The binder covered a stretch of the target where several strands meet helices and their connecting loops, a surface of leucines, valines and aromatic rings interspersed with serines and charged side chains. The target was a DUF6292 domain-containing protein from Thermomonosporaceae, and the binder was an antibody Fv with a heavy and a light chain.

Target sequence: MTGRLRPLPHPDPFVEATRGYITRVGDALQQQGVSLSKVWLDPSHPRDATFVLGLEALVWNESEGFVLGEYVSGEPGVRTVLRDPVRLGGGVLPDPRAVPALLSDPAGGRPLPLRSFAAGHDGFEDRLAGYARD

Starting design: VH: QVQLVQSGAEVKKPGASVKVSCKASGYASTIFTAHWVRQAPGQGLEWMGRIRAFSGSTKYAPRLQDRVTMTRDTSTSTVYMELSSLRSEDTAVYYCARQDIAPPDFYWGQGTTVTVSS VL: DVVMTQSPLSLPVTLGQPASISCKSSQSVLDDFGNNQLHWFQQRPGQSPRRLIYKASERDSGVPDRFSGSGSGTDFTLKISRVEAEDVGVYYCMQAKHSSTTFGQGTRLEIK

Folding the sequences together gives this model.
């Protein structure tokens, strides 16, 4: 597929650190035929990203992982609001290539505990940085 | 490759209720929206409502919302539509239709004929 | 409720000739992200409906390229470049932008 939708670079380095991962997730979704209308990064605390899929949106955040619901509102800088949200499982940083399958078979993406920020370094930033080389 | 199979034809008297089931054959995602659409003899399609199977959230057509209930059974991947206080004008073929997310395919069931006669 | 109005309601066409079906909505079906939540369905005689076009212009899998959709906002068109015998049936537009989904009245396509 040519002309893939991808998130724009972000001026906040903390948010920008997520762009490589979110780009690969978006690419995987589009490669599997998911109709992606828009994607953006932010806000932070927790950092999140939004994929608009029509009437639904898929939201990733660093605390909960992937959440699917009906899109109500949201834009760059404003946290996306979902109606009837459901966590898809797979943890907070599943392999980007596995994310399309979570949209088809949530039983295969069992929910994991929420990520705790209280424990200090949990390796998350290192895993996230691994996707930035794109 | 997803086949939607609906329950069989029903004959009802005015004032009764009917419950129609719709199940995907074989392996199917549980992340979908199911729509119910009916078609009276010789008429067009009338949307009745939808249920988001992953959350159970429903929305009904205003004209029917007092008489229609949509439910799902996540363990069997089956959705149901129940219409109460039946009238002769409810005679129609009742279709379930399924909107998937990944990929965004749209499938229709074979239809269920409901005849309401007094 | 959003009213979807199709024209014509009856469309006799000679085999091999083009056909065009109009669908107008009482409110815009263009969403905040530039997608028209407008879909086209075909119902052949005695069969369940089948989606042909989604989001106004995207052809569904397995749909012949003689079918095309266009339009934005409130005015939409389904075109068949060369009508074939298997195209006989009723065509419906449907909006899915607003809280209740609504269908047009249908356009019956017949071969002259």
């Amino acid at each position: 597929m040519t002309g893939r939708l991808r998130p724009l670079p972000h001026p906040d380095p903390f948010v920008e650190a997520t762009r490589g991962y979110i780009t690969r997730v978006g690419d995987a979704l589009q490669q599997q035929g998911v109709s992606l209308s828009k994607v953006w990064l932010d806000p932070s605390h927790p950092r999140d990203a939004t994929f608009v899929l029509g009437l639904e949106a898929l939201v990733w955040n660093e605390s909960e992982g992937f959440v699917l619901g009906e899109y109500v509102s949201g834009e760059p800088g404003v946290r996306t609001v979902l109606r009837d949200p459901v966590r898809l499982g797979g943890g907070v940083l599943p392999d980007p290539r596995a994310v399309p399958a979570l949209l088809s078979d949530p039983a295969g993406g069992r929910p994991l505990p929420l990520r705790s920020f209280a424990a200090g370094h949990d390796g998350f930033e290192d895993r996230l940085a691994g996707y930035a080389r794109d | 490759q997803v086949q939607l199979v609906q329950s069989g034809a029903e004959v009802k008297k005015p004032g009764a209720s009917v419950k129609v089931s719709c199940k995907a054959s074989g392996y199917a995602s549980t992340i979908f929206t199911a729509h119910w659409v009916r078609q009276a003899p010789g008429q067009g399609l009338e949307w009745m409502g939808r249920i988001r199977a992953f959350s159970g959230s429903t929305k009904y057509a205003p004209r029917l919302q007092d008489r229609v209930t949509m439910t799902r059974d996540t363990s069997t991947s089956t959705v149901y539509m129940e219409l109460s206080s039946l009238r002769s004008e409810d005679t129609a073929v009742y279709y379930c239709a399924r909107q998937d997310i990944a990929p965004p395919d749209f499938y229709w069931g074979q239809g269920t004929t409901v005849t309401v006669s007094s | 409720d959003v009213v979807m109005t199709q024209s014509p309601l009856s469309l006799p066409v000679t085999l091999g000739q083009p056909a065009s079906i109009s669908c107008k909505s009482s409110q815009s079906v263009l969403d905040d992200f530039g997608n028209n939540q407008l879909h086209w369905f075909q119902q052949r005689p005695g069969q369940s409906p089948r989606r042909l076009i989604y989001k106004a212009s995207e052809r569904d899998s397995g749909v012949p390229d003689r079918f095309s959709g266009s339009g934005s906002g409130t005015d939409f068109t389904l075109k068949i470049s060369r009508v074939e015998a298997e195209d006989v049936g009723v065509y419906y537009c449907m909006q899915a932008k607003h809280s209740s989904t609504t269908f047009g009245q249908g356009t019956r396509l017949e071969i002259k």

Every structure and effect described here was computed, and none was measured. Residues are numbered sequentially along each chain, not by an antibody scheme. Each step was made from, and compared with, the best design up to that point, called the parent sequence.

## Step 1: heavy I31F and F54Y

Together, heavy I31F in CDR-H1 and heavy F54Y in CDR-H2 made the design more likely to bind, by the model. Heavy I31 had rested against target L68, L103 and P106. The phenylalanine kept L68 and L103 and reached L88 in place of P106, setting its ring among leucines. Heavy Y54 stayed against target L68 and gave up V86, while gaining a hydrogen bond to target E56. Elsewhere, heavy Y27 picked up a hydrogen bond to the backbone of target S104.

A tyrosine plausibly suits a spot where a leucine lies beside a carboxylate, since it offers a ring to one and a hydroxyl to the other. Neither change was tried alone, so the gain belonged to the pair. Both were carried forward.

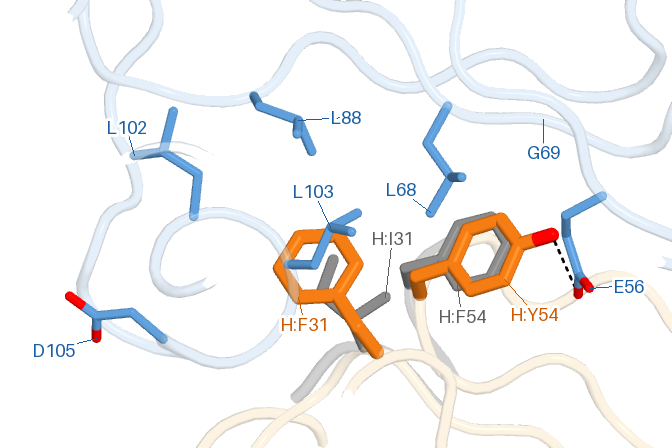
Heavy I31F and F54Y, with old side chains in gray and new ones in orange, beside target residues in blue that include E56, L68, L88 and L103. In every panel, a dashed line is a polar contact in that particular model; some don't hold up in repeat predictions, and the text doesn't count them.

## Step 2: heavy S29N

Heavy S29N, in CDR-H1, was expected neither to help nor to hurt. The serine had formed a hydrogen bond to the backbone of target S104, whereas the asparagine only leaned against that residue. Heavy Y27 also lost its bond to the same backbone. These bonds apparently contributed little, as can happen when water is able to take their place. The parent sequence kept its serine.

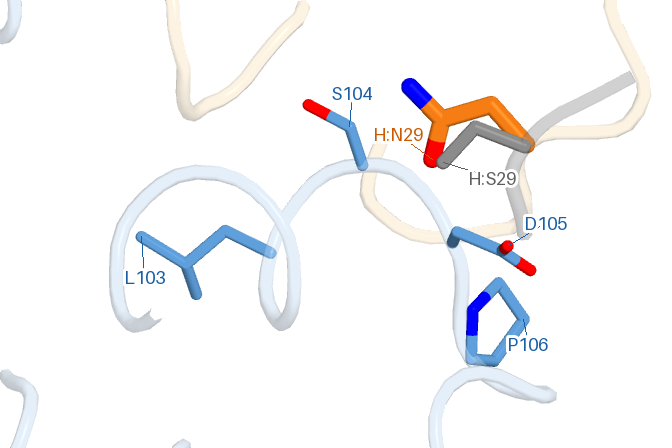
Heavy S29N beside target L103, S104, D105 and P106.

## Step 3: heavy A102I and light A96E

The pairing of heavy A102I in CDR-H3 with light A96E in CDR-L3 was expected to help. The side chain of heavy A102 had reached only target L103. Isoleucine extended to target Q32, V34 and P100 as well, spanning a largely hydrophobic patch between helical segments. Light A96 had just grazed target L55, and the longer glutamate lay against it, with no salt bridge seen.

Better filling of the hydrophobic patch was a reasonable explanation, although the contribution of each change could not be separated. Both entered the parent sequence.

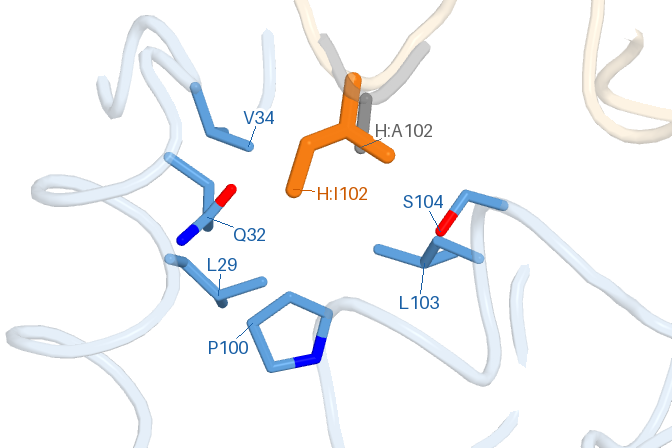
Heavy A102I among target L29, Q32, V34, P100, L103 and S104.

## Step 4: heavy S29I

With heavy S29I, the model judged the design less likely to bind. In this parent sequence, heavy S29 touched target S104 and hydrogen-bonded to the backbone of target L103. Isoleucine preserved the touch but had no hydroxyl for the bond. Because asparagine had given up a hydrogen bond here at no cost, the lost bond was probably not the whole story. A branched, nonpolar side chain may simply fit poorly beside these polar backbone groups. The change was dropped.

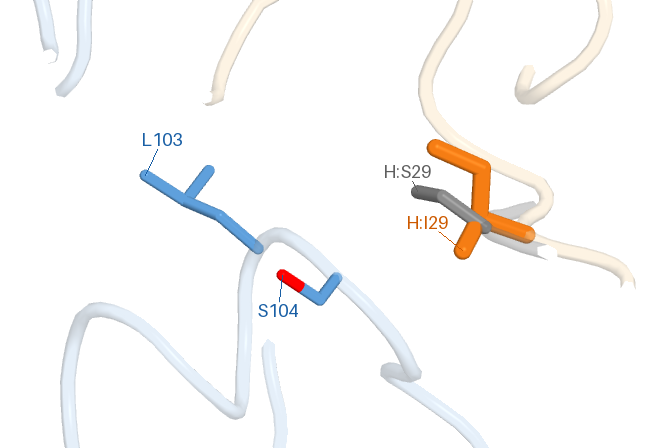
Heavy S29I next to target L103 and S104.

## Step 5: heavy F31Y

Heavy F31Y left the modelled likelihood of binding about where it was. The tyrosine met target L68, L88 and L103, just as phenylalanine had, and its hydroxyl found no hydrogen-bond partner on the target. The ring seemed to be what mattered among these leucines, with the hydroxyl merely tolerated. Heavy F31 stayed.

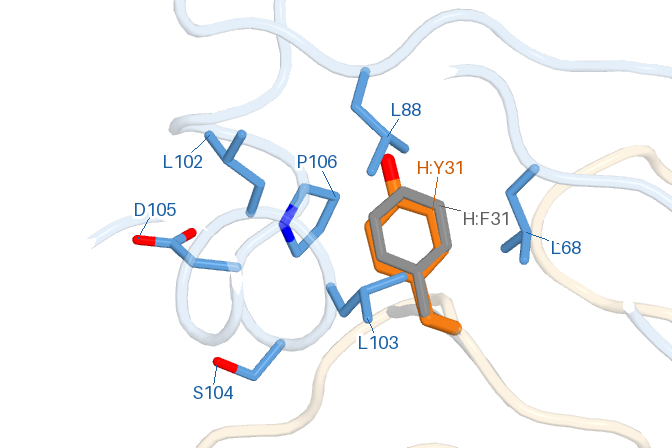
Heavy F31Y with nearby target residues, including L68, L88 and L103.

## Step 6: heavy I102L

After heavy I102L, the design was about as likely to bind as the parent sequence, by the model. Leucine covered the same target residues as isoleucine: Q32, V34, P100 and L103. The side chains are equal in size and differ in where they branch, so the patch appeared to accept either shape. Isoleucine was retained.

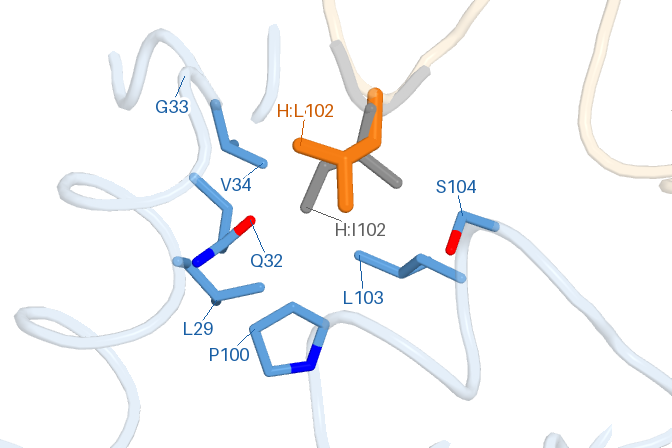
Heavy I102L with target Q32, V34, P100, L103 and their neighbors.

## Step 7: heavy T30M

No real gain or loss was expected from heavy T30M in CDR-H1. Threonine had sat against target P106, while methionine made no lasting contact with the target. Losing that touch without penalty suggested that heavy position 30 was peripheral to the interface. The parent sequence was unchanged.

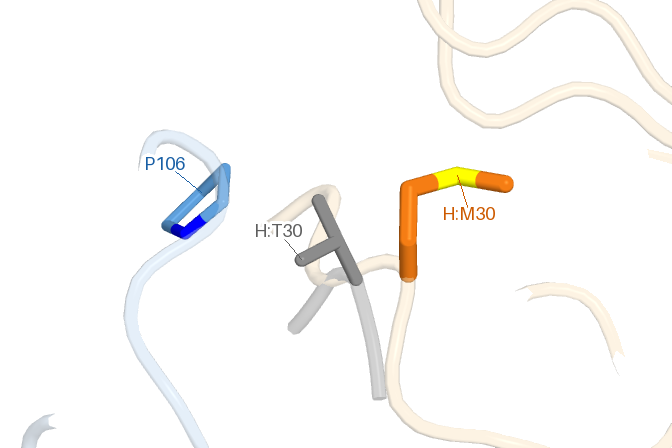
Heavy T30M near target P106.

## Step 8: light F33Y

Light F33Y, in CDR-L1, was expected to hurt badly. The phenylalanine had lain across the target's strands, touching S37, K38, W40, V52 and Y71. Tyrosine kept all but S37 and added hydrogen bonds to target Y71 and the backbone of target G74. Meanwhile, CDR-H2 lost ground: the salt bridge from heavy R50 to target E70 disappeared, as did the close packing of heavy Y54 with target E56 and of heavy S57 with target D84.

One reading was that accommodating the hydroxyl shifted the whole Fv, so that new bonds at one site cost more at another. The same substitution that had been neutral at heavy position 31 was rejected here.

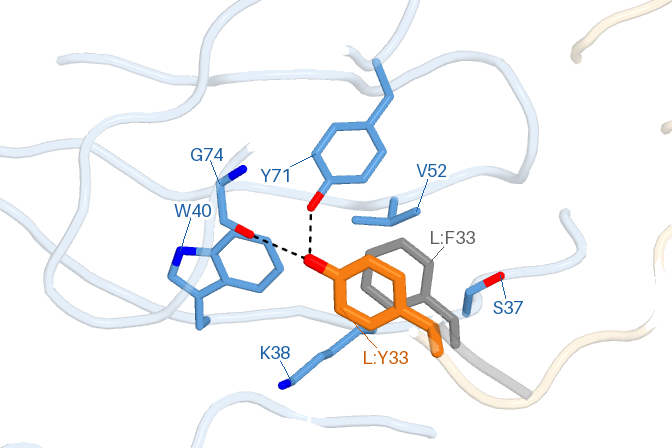
Light F33Y among target S37, K38, W40, V52, Y71 and G74.

## Step 9: heavy I102F and light F33N

Combining heavy I102F with light F33N made binding far less likely, by the model. Heavy F102 held the isoleucine's contacts and added target G33. Light N33 touched and hydrogen-bonded to target K38, but no longer reached S37, W40, V52 or Y71.

Taking the ring away from that aromatic and aliphatic surface was the most visible loss, and a small amide could hardly replace it. Crowding by the larger heavy F102 may also have contributed, since neither change was isolated. Both were discarded.

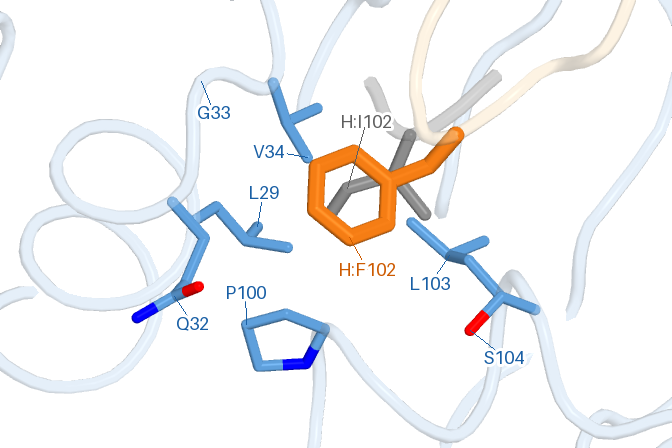
Heavy I102F with surrounding target residues, including Q32, G33, V34, P100 and L103.

## Step 10: heavy T30K and I102A

A design carrying heavy T30K and I102A was less likely to bind, according to the model. Heavy K30 kept the contact with target P106, added D105 and made a main-chain hydrogen bond to the backbone of target S104. Heavy A102 withdrew from target Q32, V34 and P100, leaving only L103.

Light E96 was still present, so the result fitted the idea that the isoleucine had mattered in step 3, though a cost from the lysine could not be excluded. Neither change was kept.

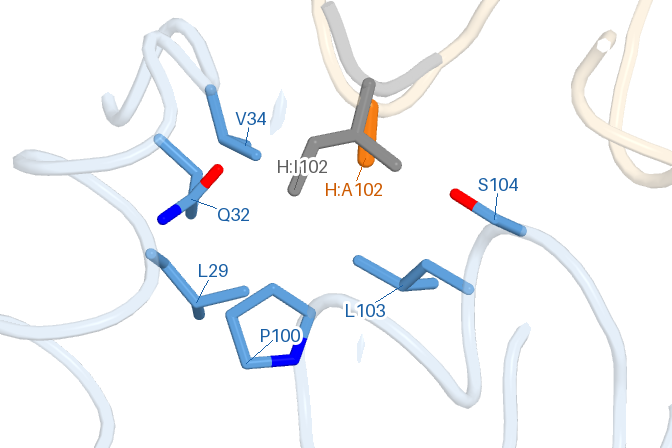
Heavy I102A facing target L29, Q32, V34, P100, L103 and S104.

## Step 11: heavy P104F

Heavy P104F, in CDR-H3, raised the modelled likelihood of binding. Proline had simply touched target G33. The phenylalanine lay against target S35, and its backbone formed a hydrogen bond with the backbone of G33. Heavy P103 now met target G33 too, and heavy Y27 gained a hydrogen bond to the backbone of target D105.

Proline lacks an amide hydrogen and restricts the main chain, so replacing it may have allowed CDR-H3 to pair with this target loop. Whether the ring itself was needed remained untested. The change joined the parent sequence.

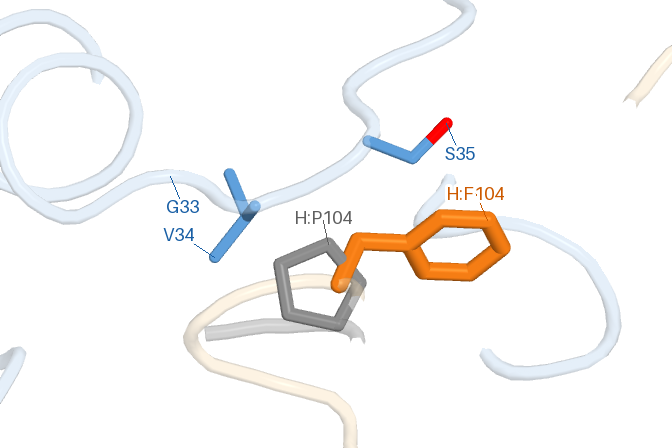
Heavy P104F alongside target G33, V34 and S35.

## Step 12: heavy I101L and I102Y

The adjacent CDR-H3 changes heavy I101L and I102Y were expected to hurt a great deal. Heavy L101 kept target E56 and L68 and added L53. Heavy Y102 gained target G33 and a hydrogen bond to the backbone of Q32, but lost P100 and L103. The contacts of heavy P103 and F104 with target G33 also went, along with the bond from heavy Y27 to target D105.

The tyrosine may have been too long or too polar for the hydrophobic patch, displacing the rest of the loop, although the leucine's share was unknown. The pair was set aside.

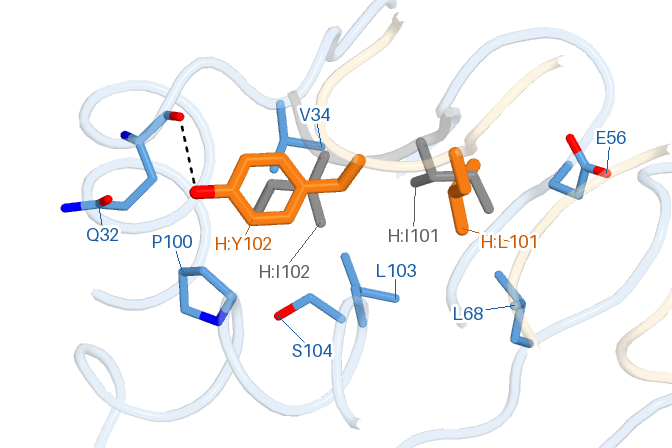
Heavy I101L and I102Y with target Q32, V34, E56, L68, P100, L103 and S104.

## Step 13: heavy P103S

By the model, heavy P103S left the design far less likely to bind. The proline, in CDR-H3, had touched target G33, whereas serine had no stable partner on the target. Heavy I101 also came away from target L68, and heavy Y27 lost its hydrogen bonds to the backbone of target S104 and D105. So large an effect from so small a direct contact suggested that the proline's rigid ring held the loop in shape. The proline stayed.

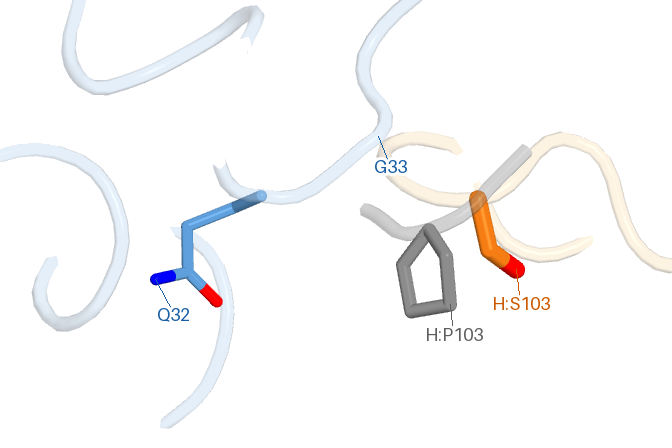
Heavy P103S near target Q32 and G33.

## Step 14: heavy S29D and R52K

Heavy S29D in CDR-H1, together with heavy R52K in CDR-H2, made little difference to predicted binding. Where serine had rested against target S104, aspartate only brushed S104, D105 and P106, and heavy Y27 lost its backbone partners there. Heavy R52 had formed salt bridges with target E56 and E70. Lysine kept the bridge to E56 and still touched E70, while heavy Y54 gained a contact with target G69.

A positive charge near these glutamates seemed sufficient, unless the changes offset each other. The result also suggested that the lost heavy Y27 bonds did not by themselves explain step 13. The parent sequence was retained.

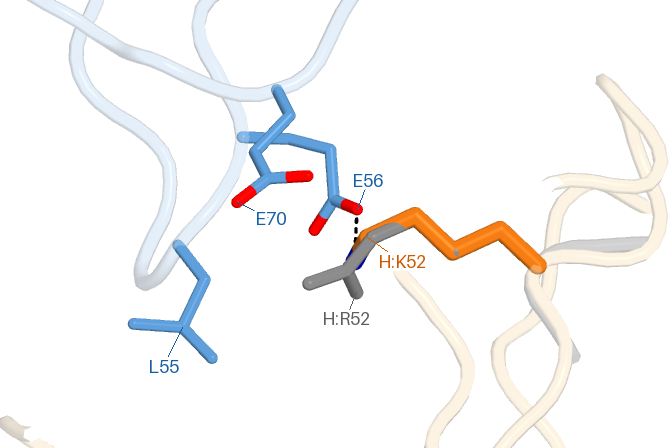
Heavy R52K beside target L55, E56 and E70.

## Step 15: heavy P103L and light S99T

Heavy P103L with light S99T, in CDR-L3, was expected to hurt severely. Leucine still touched target G33, and neither serine nor threonine at light position 99 engaged the target consistently, so the direct contacts did not explain the result. As with heavy P103S, however, heavy I101 lost target L68 and heavy Y27 lost its hydrogen bonds. The repeated pattern pointed toward a structural role for the proline, without ruling out an effect of the light change. Neither was carried forward.

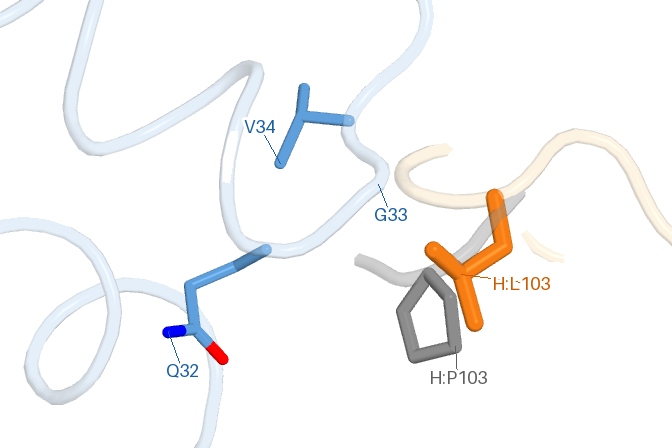
Heavy P103L next to target Q32, G33 and V34.

## The resulting design

The best design was the one from step 11, carrying heavy I31F, F54Y, A102I and P104F and light A96E. By the model, it was far more likely to bind than the starting design, and its interface was predicted with confidence.

Final sequence: VH: QVQLVQSGAEVKKPGASVKVSCKASGYASTFFTAHWVRQAPGQGLEWMGRIRAYSGSTKYAPRLQDRVTMTRDTSTSTVYMELSSLRSEDTAVYYCARQDIIPFDFYWGQGTTVTVSS VL: DVVMTQSPLSLPVTLGQPASISCKSSQSVLDDFGNNQLHWFQQRPGQSPRRLIYKASERDSGVPDRFSGSGSGTDFTLKISRVEAEDVGVYYCMQEKHSSTTFGQGTRLEIK

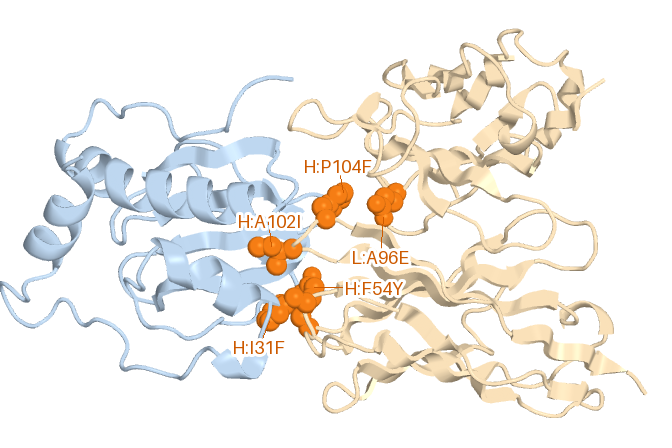
The whole final complex, with the target in pale blue, the binder in pale orange and the side chains that differ from the start as orange spheres.

The predictions favored hydrophobic side chains matched to each patch of the target. These were phenylalanine at light 33 against target W40, V52 and Y71, phenylalanine or tyrosine at heavy 31 among target L68, L88 and L103, and isoleucine or leucine at heavy 102 against target V34, P100 and L103. Near target E56 and E70, the favored design placed heavy R50, R52 and Y54, with lysine apparently tolerated at heavy 52. Along the target loop from G33 to S35, the predictions preferred proline at heavy 103, followed by phenylalanine at heavy 104 with its backbone available for hydrogen bonding.

Heavy 30 accepted methionine, and heavy 29 accepted small polar residues but not isoleucine. The predictions argued most strongly against adding a hydroxyl at light 33 or replacing heavy P103. On the evidence of paired changes only, they also disfavored a small polar residue at light 33 and either alanine or an aromatic ring at heavy 102. Extra hydrogen bonds did not rescue designs that gave up packing elsewhere.